Mutations in a minibinder against methylmalonyl-CoA/ethylmalonyl-CoA epimerase

The target is methylmalonyl-CoA/ethylmalonyl-CoA epimerase from Pseudomonadota.

Target sequence: MPTYQYWHHHGAISVPDLEAAIAWYDSVLGFKLERRIRIDAIPADVAFVRNGPLRMEIFQVPEAHPLPDERRIPNQDLKTHGNKHVSFATDDVHALADELRRRGADIVFVADFEWGSNVFLRDNAGNLIEFVQEKPETETRAHL

Starting binder sequence: GREFPIDGEEFTAILNVKDGIVEAAVKDNKTGKSVTVSFNFEPSPDSEDGELSDEELEEIAKKISDIFFN

Modelled complex:
């Protein structure tokens, strides 16, 4: 059988205000507007925003339901089936979290585990975003 | 930091609060393993000597529990 190859193309989110989301992803995460699309049949206004290989598809749909409060908290969100959050890799989660705080980001938490570190934040619509820094396999806990 | 029990007695946390951030060193009492977590926390403006109220400690404990399980 032929082998099919796949690679990541984008995450997707729905927001109440597309232009505000475009601005937030630009100013906070450095994602630049790639294109806008109108889909009349839904209807939806759509934007793709990009930072290097990272891409987000952002929808604005009239009369959409607000994000439930429990989906704004990482561990509570897990109790609702479906897609959860997007996650990006980074070299230094703590330095990134400090910078995101300076940019006014809504940091949920930063955590250090044996496997590495992560930060969770909310975008301006409350969608969860994670950044992960993985440790080398041989790292020890001696410097805790 | 002062030691506090989390999720009953399954975990112990040592808290350090400054500049609107809680930093917690959390130990799993069954395994002895520790992790560090930090998050934004605004103590009451009436907190005079940096002491957290029982209500504030309960809020912090819930956030730590949410990060680790549930």
């Amino acid at each position: 059988m032929p082998t099919y190859q796949y690679w990541h193309h984008h995450g997707a989110i729905s927001v109440p205000d597309l232009e505000a989301a475009i601005a937030w992803y630009d100013s906070v995460l450095g994602f630049k507007l790639e294109r806008r699309i109108r889909i009349d049949a839904i209807p939806a206004d759509v934007a793709f925003v990009r930072n290097g290989p990272l891409r987000m598809e952002i929808f604005q749909v009239p009369e959409a339901h607000p994000l439930p409060d429990e989906r704004r908290i990482p561990n509570q969100d897990l109790k609702t089936h479906g897609n959860k959050h997007v996650s990006f890799a980074t070299d230094d989660v703590h330095a990134l979290a400090d910078e995101l705080r300076r940019r006014g980001a809504d940091i949920v938490f930063v955590a250090d585990f044996e496997w590495g570190s992560n930060v969770f934040l909310r975008d301006n619509a409350g969608n969860l975003i994670e950044f992960v820094q993985e440790k080398p396999e041989t790292e020890t806990r001696a410097h805790l | 930091g002062r030691e506090f029990p989390i999720d009953g007695e399954e975990f112990t946390a040592i808290l350090n609060v400054k500049d609107g951030i809680v930093e917690a060193a959390v130990k799993d009492n069954k395994t002895g393993k520790s992790v560090t977590v930090s998050f934004n926390f605004e103590p009451s403006p009436d907190s005079e000597d940096g002491e957290l109220s029982d209500e504030e400690l309960e809020e912090i404990a819930k956030k730590i529990s949410d990060i680790f399980f549930n």

All structures and binding effects here are model predictions, and experiments might show something different.

With T to R at position 36 and V to D at position 37, predicted binding is weaker than for the starting binder, which remains the incumbent. In binder strand 4, T36 forms a backbone hydrogen bond with target D112, and V37 rests against target F109 and A111. The variant cannot be placed reliably, but burying a carboxylate on that nonpolar patch is a plausible cost.

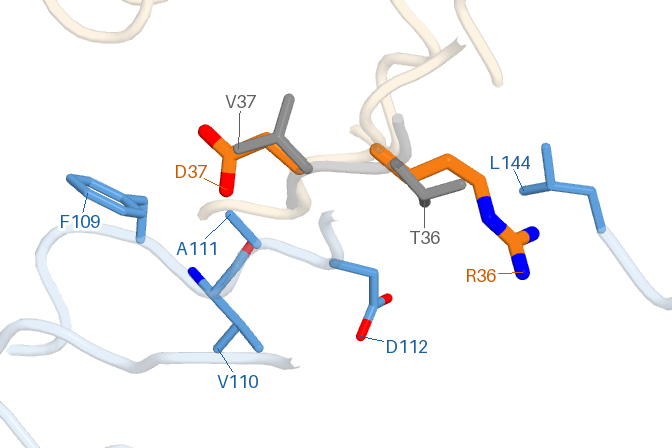
T to R at position 36 and V to D at position 37, overlaid on the incumbent's pose, with old side chains gray, new ones orange and target residues, including F109, A111 and D112, blue. Dashes in these pictures mark polar contacts in a single prediction; the discussion ignores those that don't recur across predictions.

The design with F to L at position 39 and F to R at position 69 is modelled as a compromised binder. In the incumbent, F39 on strand 4 lies against target F109, while F69 on the helix only grazes target N75. Losing an aromatic pairing may matter, although the new binding mode is uncertain and neither mutation is isolated.

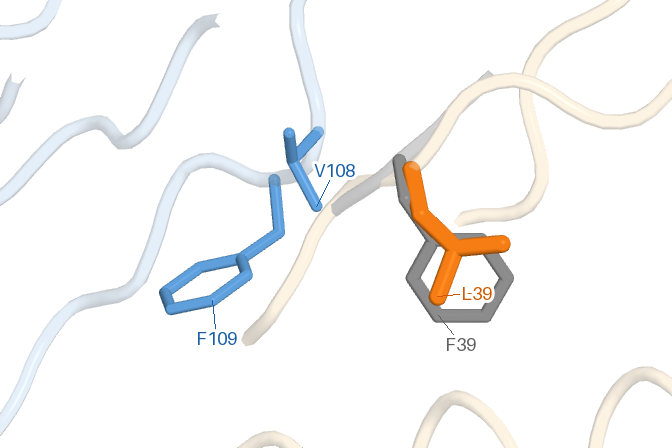
F to L at position 39, with target V108 and F109.

Combining V to I at position 37 with S to M at position 38 is predicted to be roughly binding-neutral, and the incumbent stays. Isoleucine preserves the branched, nonpolar character of binder V37, and binder S38 bonds to target V110 through its backbone, as methionine also could. No dependable pose is available to support this reading.

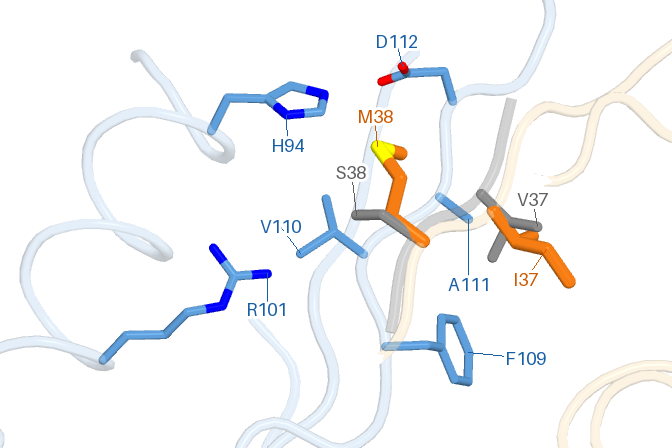
V to I at position 37 and S to M at position 38, with target H94, R101 and F109 through D112.

Introduced together, I to W at position 21 and F to I at position 68 are a predicted improvement for binding, giving a new incumbent. On binder strand 3, I21 touches only target R101, whereas the broad indole also reaches I107 and V110. Binder I68 loses the contact F68 makes with target F113. Elsewhere, binder N40 gains a hydrogen bond to the target I107 backbone, while binder V37 leaves target F109 and binder I67 loses its bond to target N75. The wider packing may outweigh these losses.

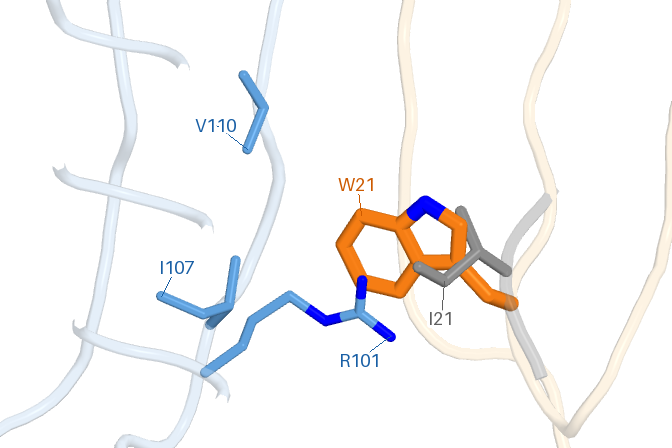
I to W at position 21, with target R101, I107 and V110.

Computed binding strength with W to R at position 21 and V to W at position 35 seems level with the incumbent, which is retained. Binder R21 gives up the indole's packing and brings a positive charge near target R101, while binder W35 meets target F113 as valine does. The larger ring might compensate, but the contacts do not clearly explain the tie.

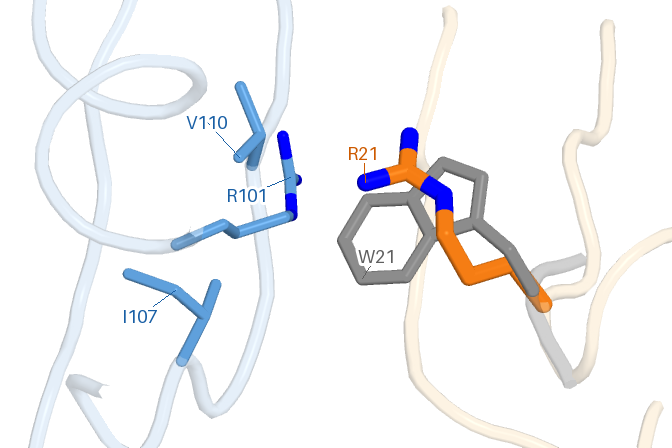
W to R at position 21, with target R101, I107 and V110.

The design carrying K to Y at position 33, N to W at position 40 and D to L at position 66 behaves as a poorer binder in the prediction. In the incumbent, K33 forms a salt bridge with target E114, and N40 and D66 hydrogen bond to target I107 and N75, respectively. The variant's placement is unresolved, but tyrosine cannot supply the charge for that bridge.

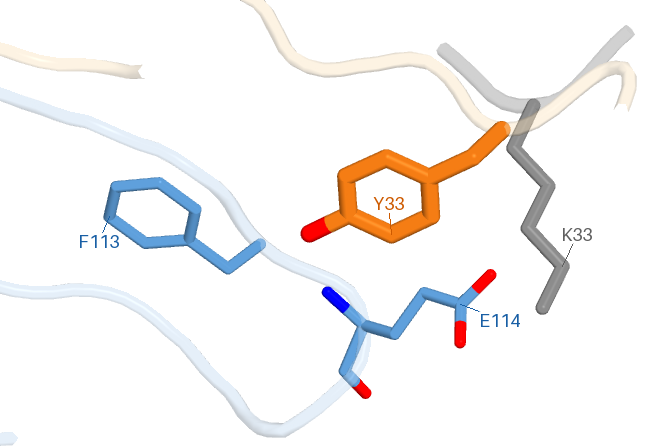
K to Y at position 33, overlaid on the incumbent's pose, with target F113 and E114.

Pairing F to M at position 39 with D to N at position 66 is expected to hinder binding. Flexible methionine replaces the ring lying against target F109, and asparagine removes a charge from a helix residue whose bond to target N75 involves the backbone. With no trustworthy pose the cause is open, though the result again suggests a preference for phenylalanine at binder position 39.

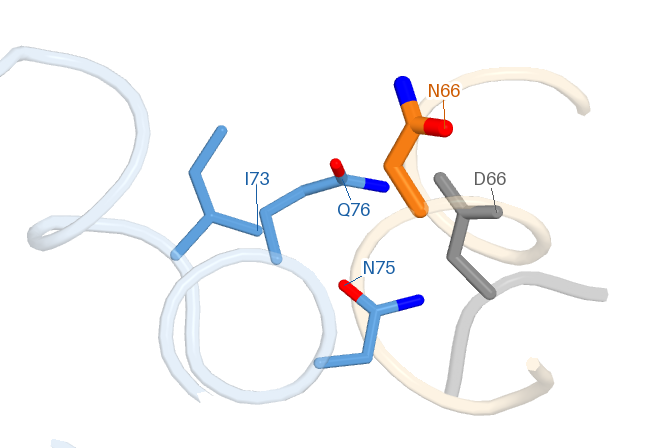
D to N at position 66, with target I73, N75 and Q76.

In the binder helix, D to F at position 66 and I to T at position 67 are a large setback for predicted binding. The incumbent's D66 bonds to target N75, and its I67 packs against target F109. Smaller, polar threonine probably covers that ring poorly, and phenylalanine may fit badly beside the target's asparagine, but the modelled complex is too uncertain to tell.

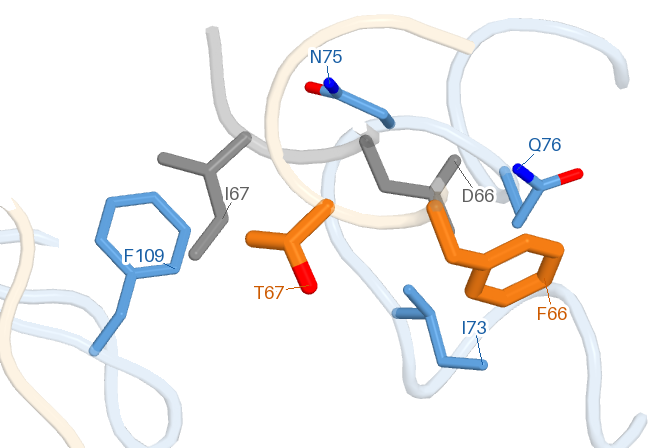
D to F at position 66 and I to T at position 67, with target I73, N75, Q76 and F109.

For W to Y at position 21 with F to E at position 39, predicted binding strength is far below the incumbent's. Tyrosine offers a smaller ring to target R101, I107 and V110, and glutamate puts a charge where binder F39 meets target F109. No reliable pose emerges, but glutamate is the likelier cause, since an earlier design tolerates even arginine at position 21.

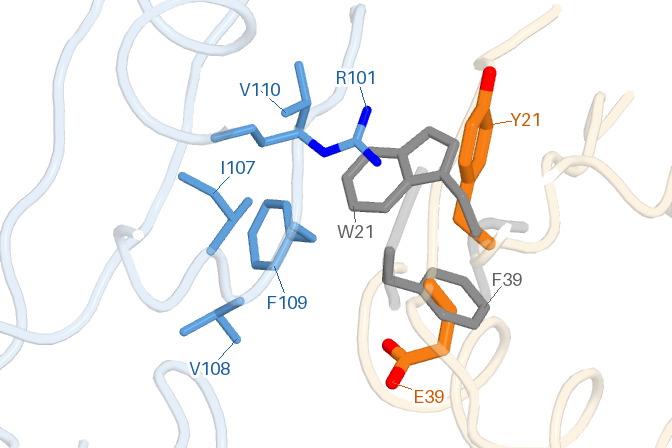
W to Y at position 21 and F to E at position 39, overlaid on the incumbent's pose, with target R101 and I107 through V110.

The design with T to K at position 36 and I to L at position 67 is modelled as an improved binder and becomes the incumbent. Binder K36 keeps the backbone bond to target D112 and adds packing against this oppositely charged residue. Binder L67 stays on target F109 and restores the backbone hydrogen bond to target N75. Binder V37 also returns to target F109, although binder N40 loses its bond to target I107. Either mutation could underlie the gain.

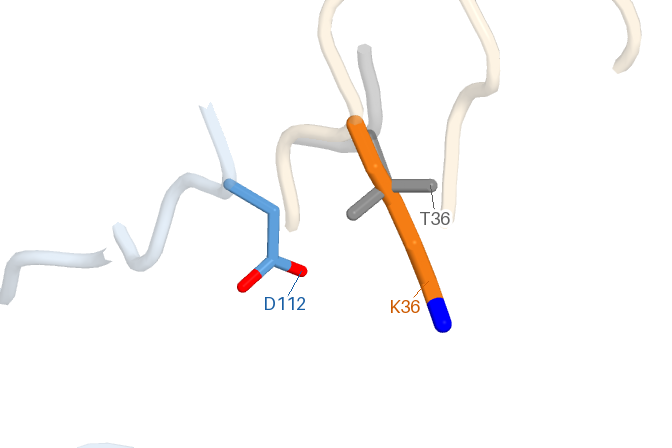
T to K at position 36, with target D112.

For this binder, K to H at position 36 with N to Y at position 40 is predicted to help binding, and both are carried forward. Histidine retains the backbone bond and packing with target D112. Whereas binder N40 only brushes target R101 and I107, Y40 packs against I107 and hydrogen bonds to the target A105 backbone. A ring with a polar tip appears well suited here, although its contribution is not isolated.

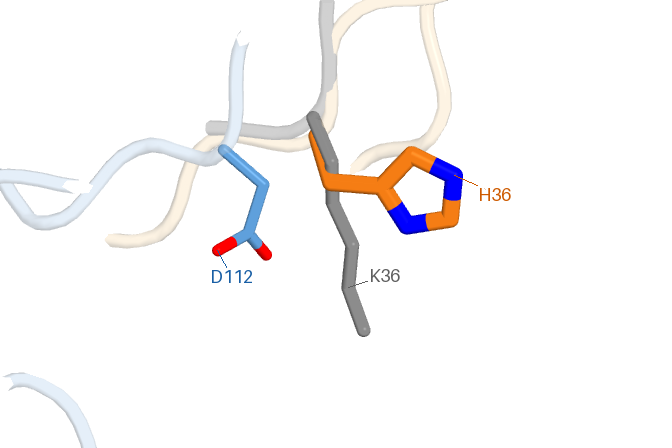
K to H at position 36, with target D112.

Introduced into the incumbent, S to W at position 38 and L to F at position 67 are a major setback for modelled binding. Both keep their backbone bonds and add contacts, binder W38 with target H94, V110, A111 and D112, and binder F67 with target V108. However, binder H36 stops packing against target D112, and binder Y40 loses target A105 and I107. The added bulk seems to disturb more useful interactions nearby.

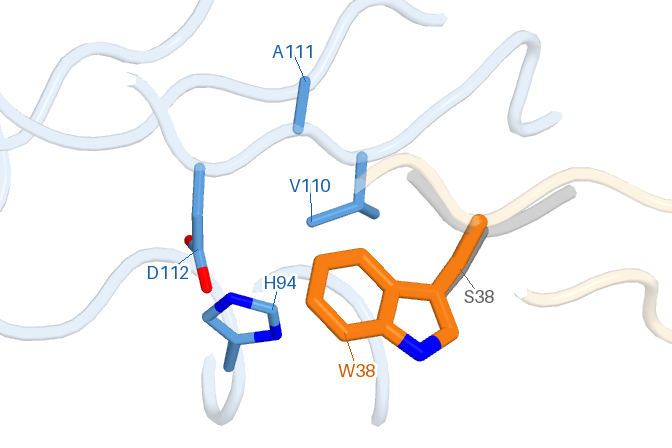
S to W at position 38, with target H94, V110, A111 and D112.

With K to S at position 33 and S to K at position 38, binding is expected to be much weaker than for the incumbent. Serine cannot maintain the salt bridge to target E114, and lysine adds a long, charged side chain where the binder backbone pairs with target V110. Either could be costly, and the variant has no well-defined placement.

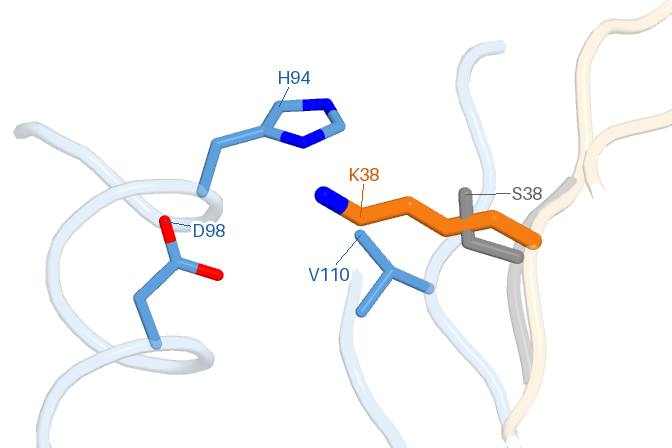
S to K at position 38, with target H94, D98 and V110.

The design with W to I at position 21 and Y to D at position 40 is predicted to be a severely compromised binder. Binder I21 scarcely reaches target R101 and lacks the indole's contacts with target I107 and V110. Binder D40 trades the tyrosine's interactions for a salt bridge to target R101. Binder H36 also loses its packing on target D112, and binder I68 leaves target F113, which it touches in the incumbent. The charge pair apparently cannot replace so much packing.

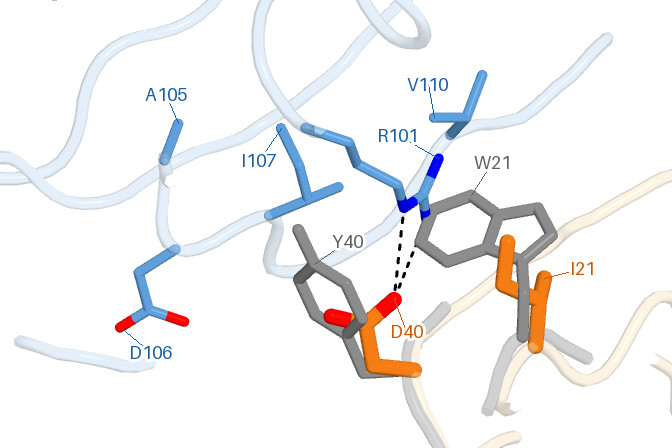
W to I at position 21 and Y to D at position 40, with target R101, A105, I107 and V110.

Together, V to N at position 35 and D to T at position 66 strongly hinder computed binding. In the incumbent, V35 sits against target F113, while D66 now makes only marginal contact with target N75. An amide is probably a poor partner for the phenyl ring, and threonine is generally less suited to helices, but the pose is too doubtful to separate these explanations.

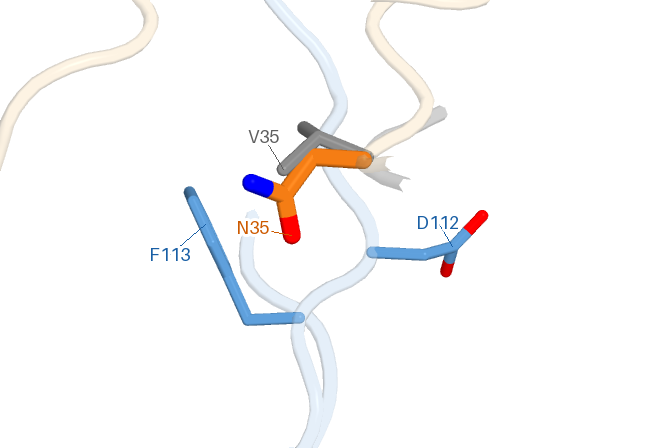
V to N at position 35, with target D112 and F113.

On binder strand 4, V to K at position 35 and Y to L at position 40 are a large predicted setback for binding. Lysine introduces charge at the position facing target F113, and leucine lacks the hydroxyl that can bond to the target A105 backbone. Both are plausible costs, inferred from the incumbent because the variant cannot be positioned with confidence.

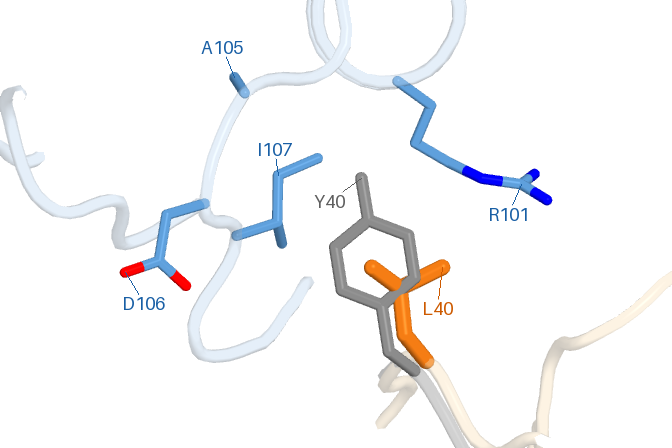
Y to L at position 40, overlaid on the incumbent's pose, with target R101, A105, D106 and I107.

With V to A at position 22, S to T at position 34 and V to I at position 35, predicted binding strength is higher than for the incumbent, and all three are kept. Binder positions 22 and 34 have no persistent target contact before or after. Binder I35 stays on target F113 and may cover it more fully, while binder F39 loses its packing with target F109. The contacts alone do not account for the gain.

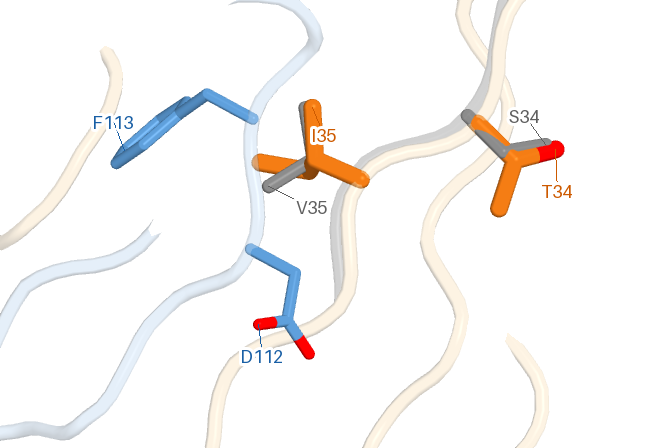
S to T at position 34 and V to I at position 35, with target D112 and F113.

This last design is the best overall and is predicted to bind far better than the starting binder. It differs from the start by carrying W21, A22, T34, I35, H36, Y40, L67 and I68.

Final binder sequence: GREFPIDGEEFTAILNVKDGWAEAAVKDNKTGKTIHVSFYFEPSPDSEDGELSDEELEEIAKKISDLIFN

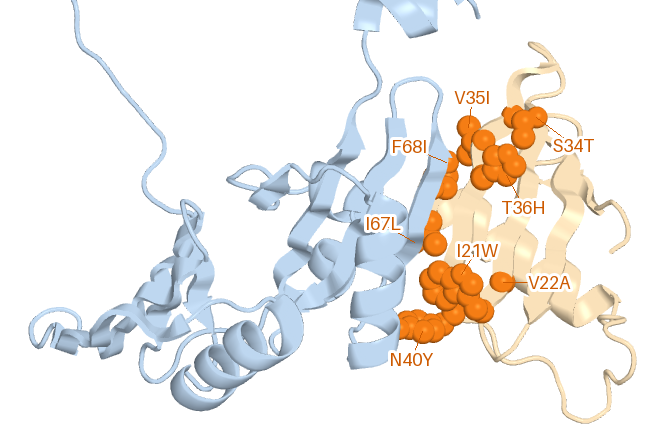
The final complex, with the target pale blue, the binder pale orange and side chains that differ from the start as orange spheres.

The predictions favor a binder whose strand 4 pairs with the target's strand, through backbone bonds from binder positions 36 and 38 to target D112 and V110. Histidine at position 36 adds packing, and a small serine suffices at 38. Around this pairing they favor nonpolar side chains, with binder I35, V37, L67 and I68 covering target F109, A111 and F113. Binder W21 and Y40 supply aromatic surface against target R101 and I107, the tyrosine also bonding to the target A105 backbone, and binder K33 supplies a positive charge for target E114. Binder F39 is worth retaining despite its lost contact, since every design replacing it fares worse.

Because the mutations come in groups, the features to avoid are inferences. The predictions disfavor polar or charged side chains at binder positions 35, 37, 39 and 67, loss of the lysine at 33 or the tyrosine at 40, and large rings at 38 and 67 together.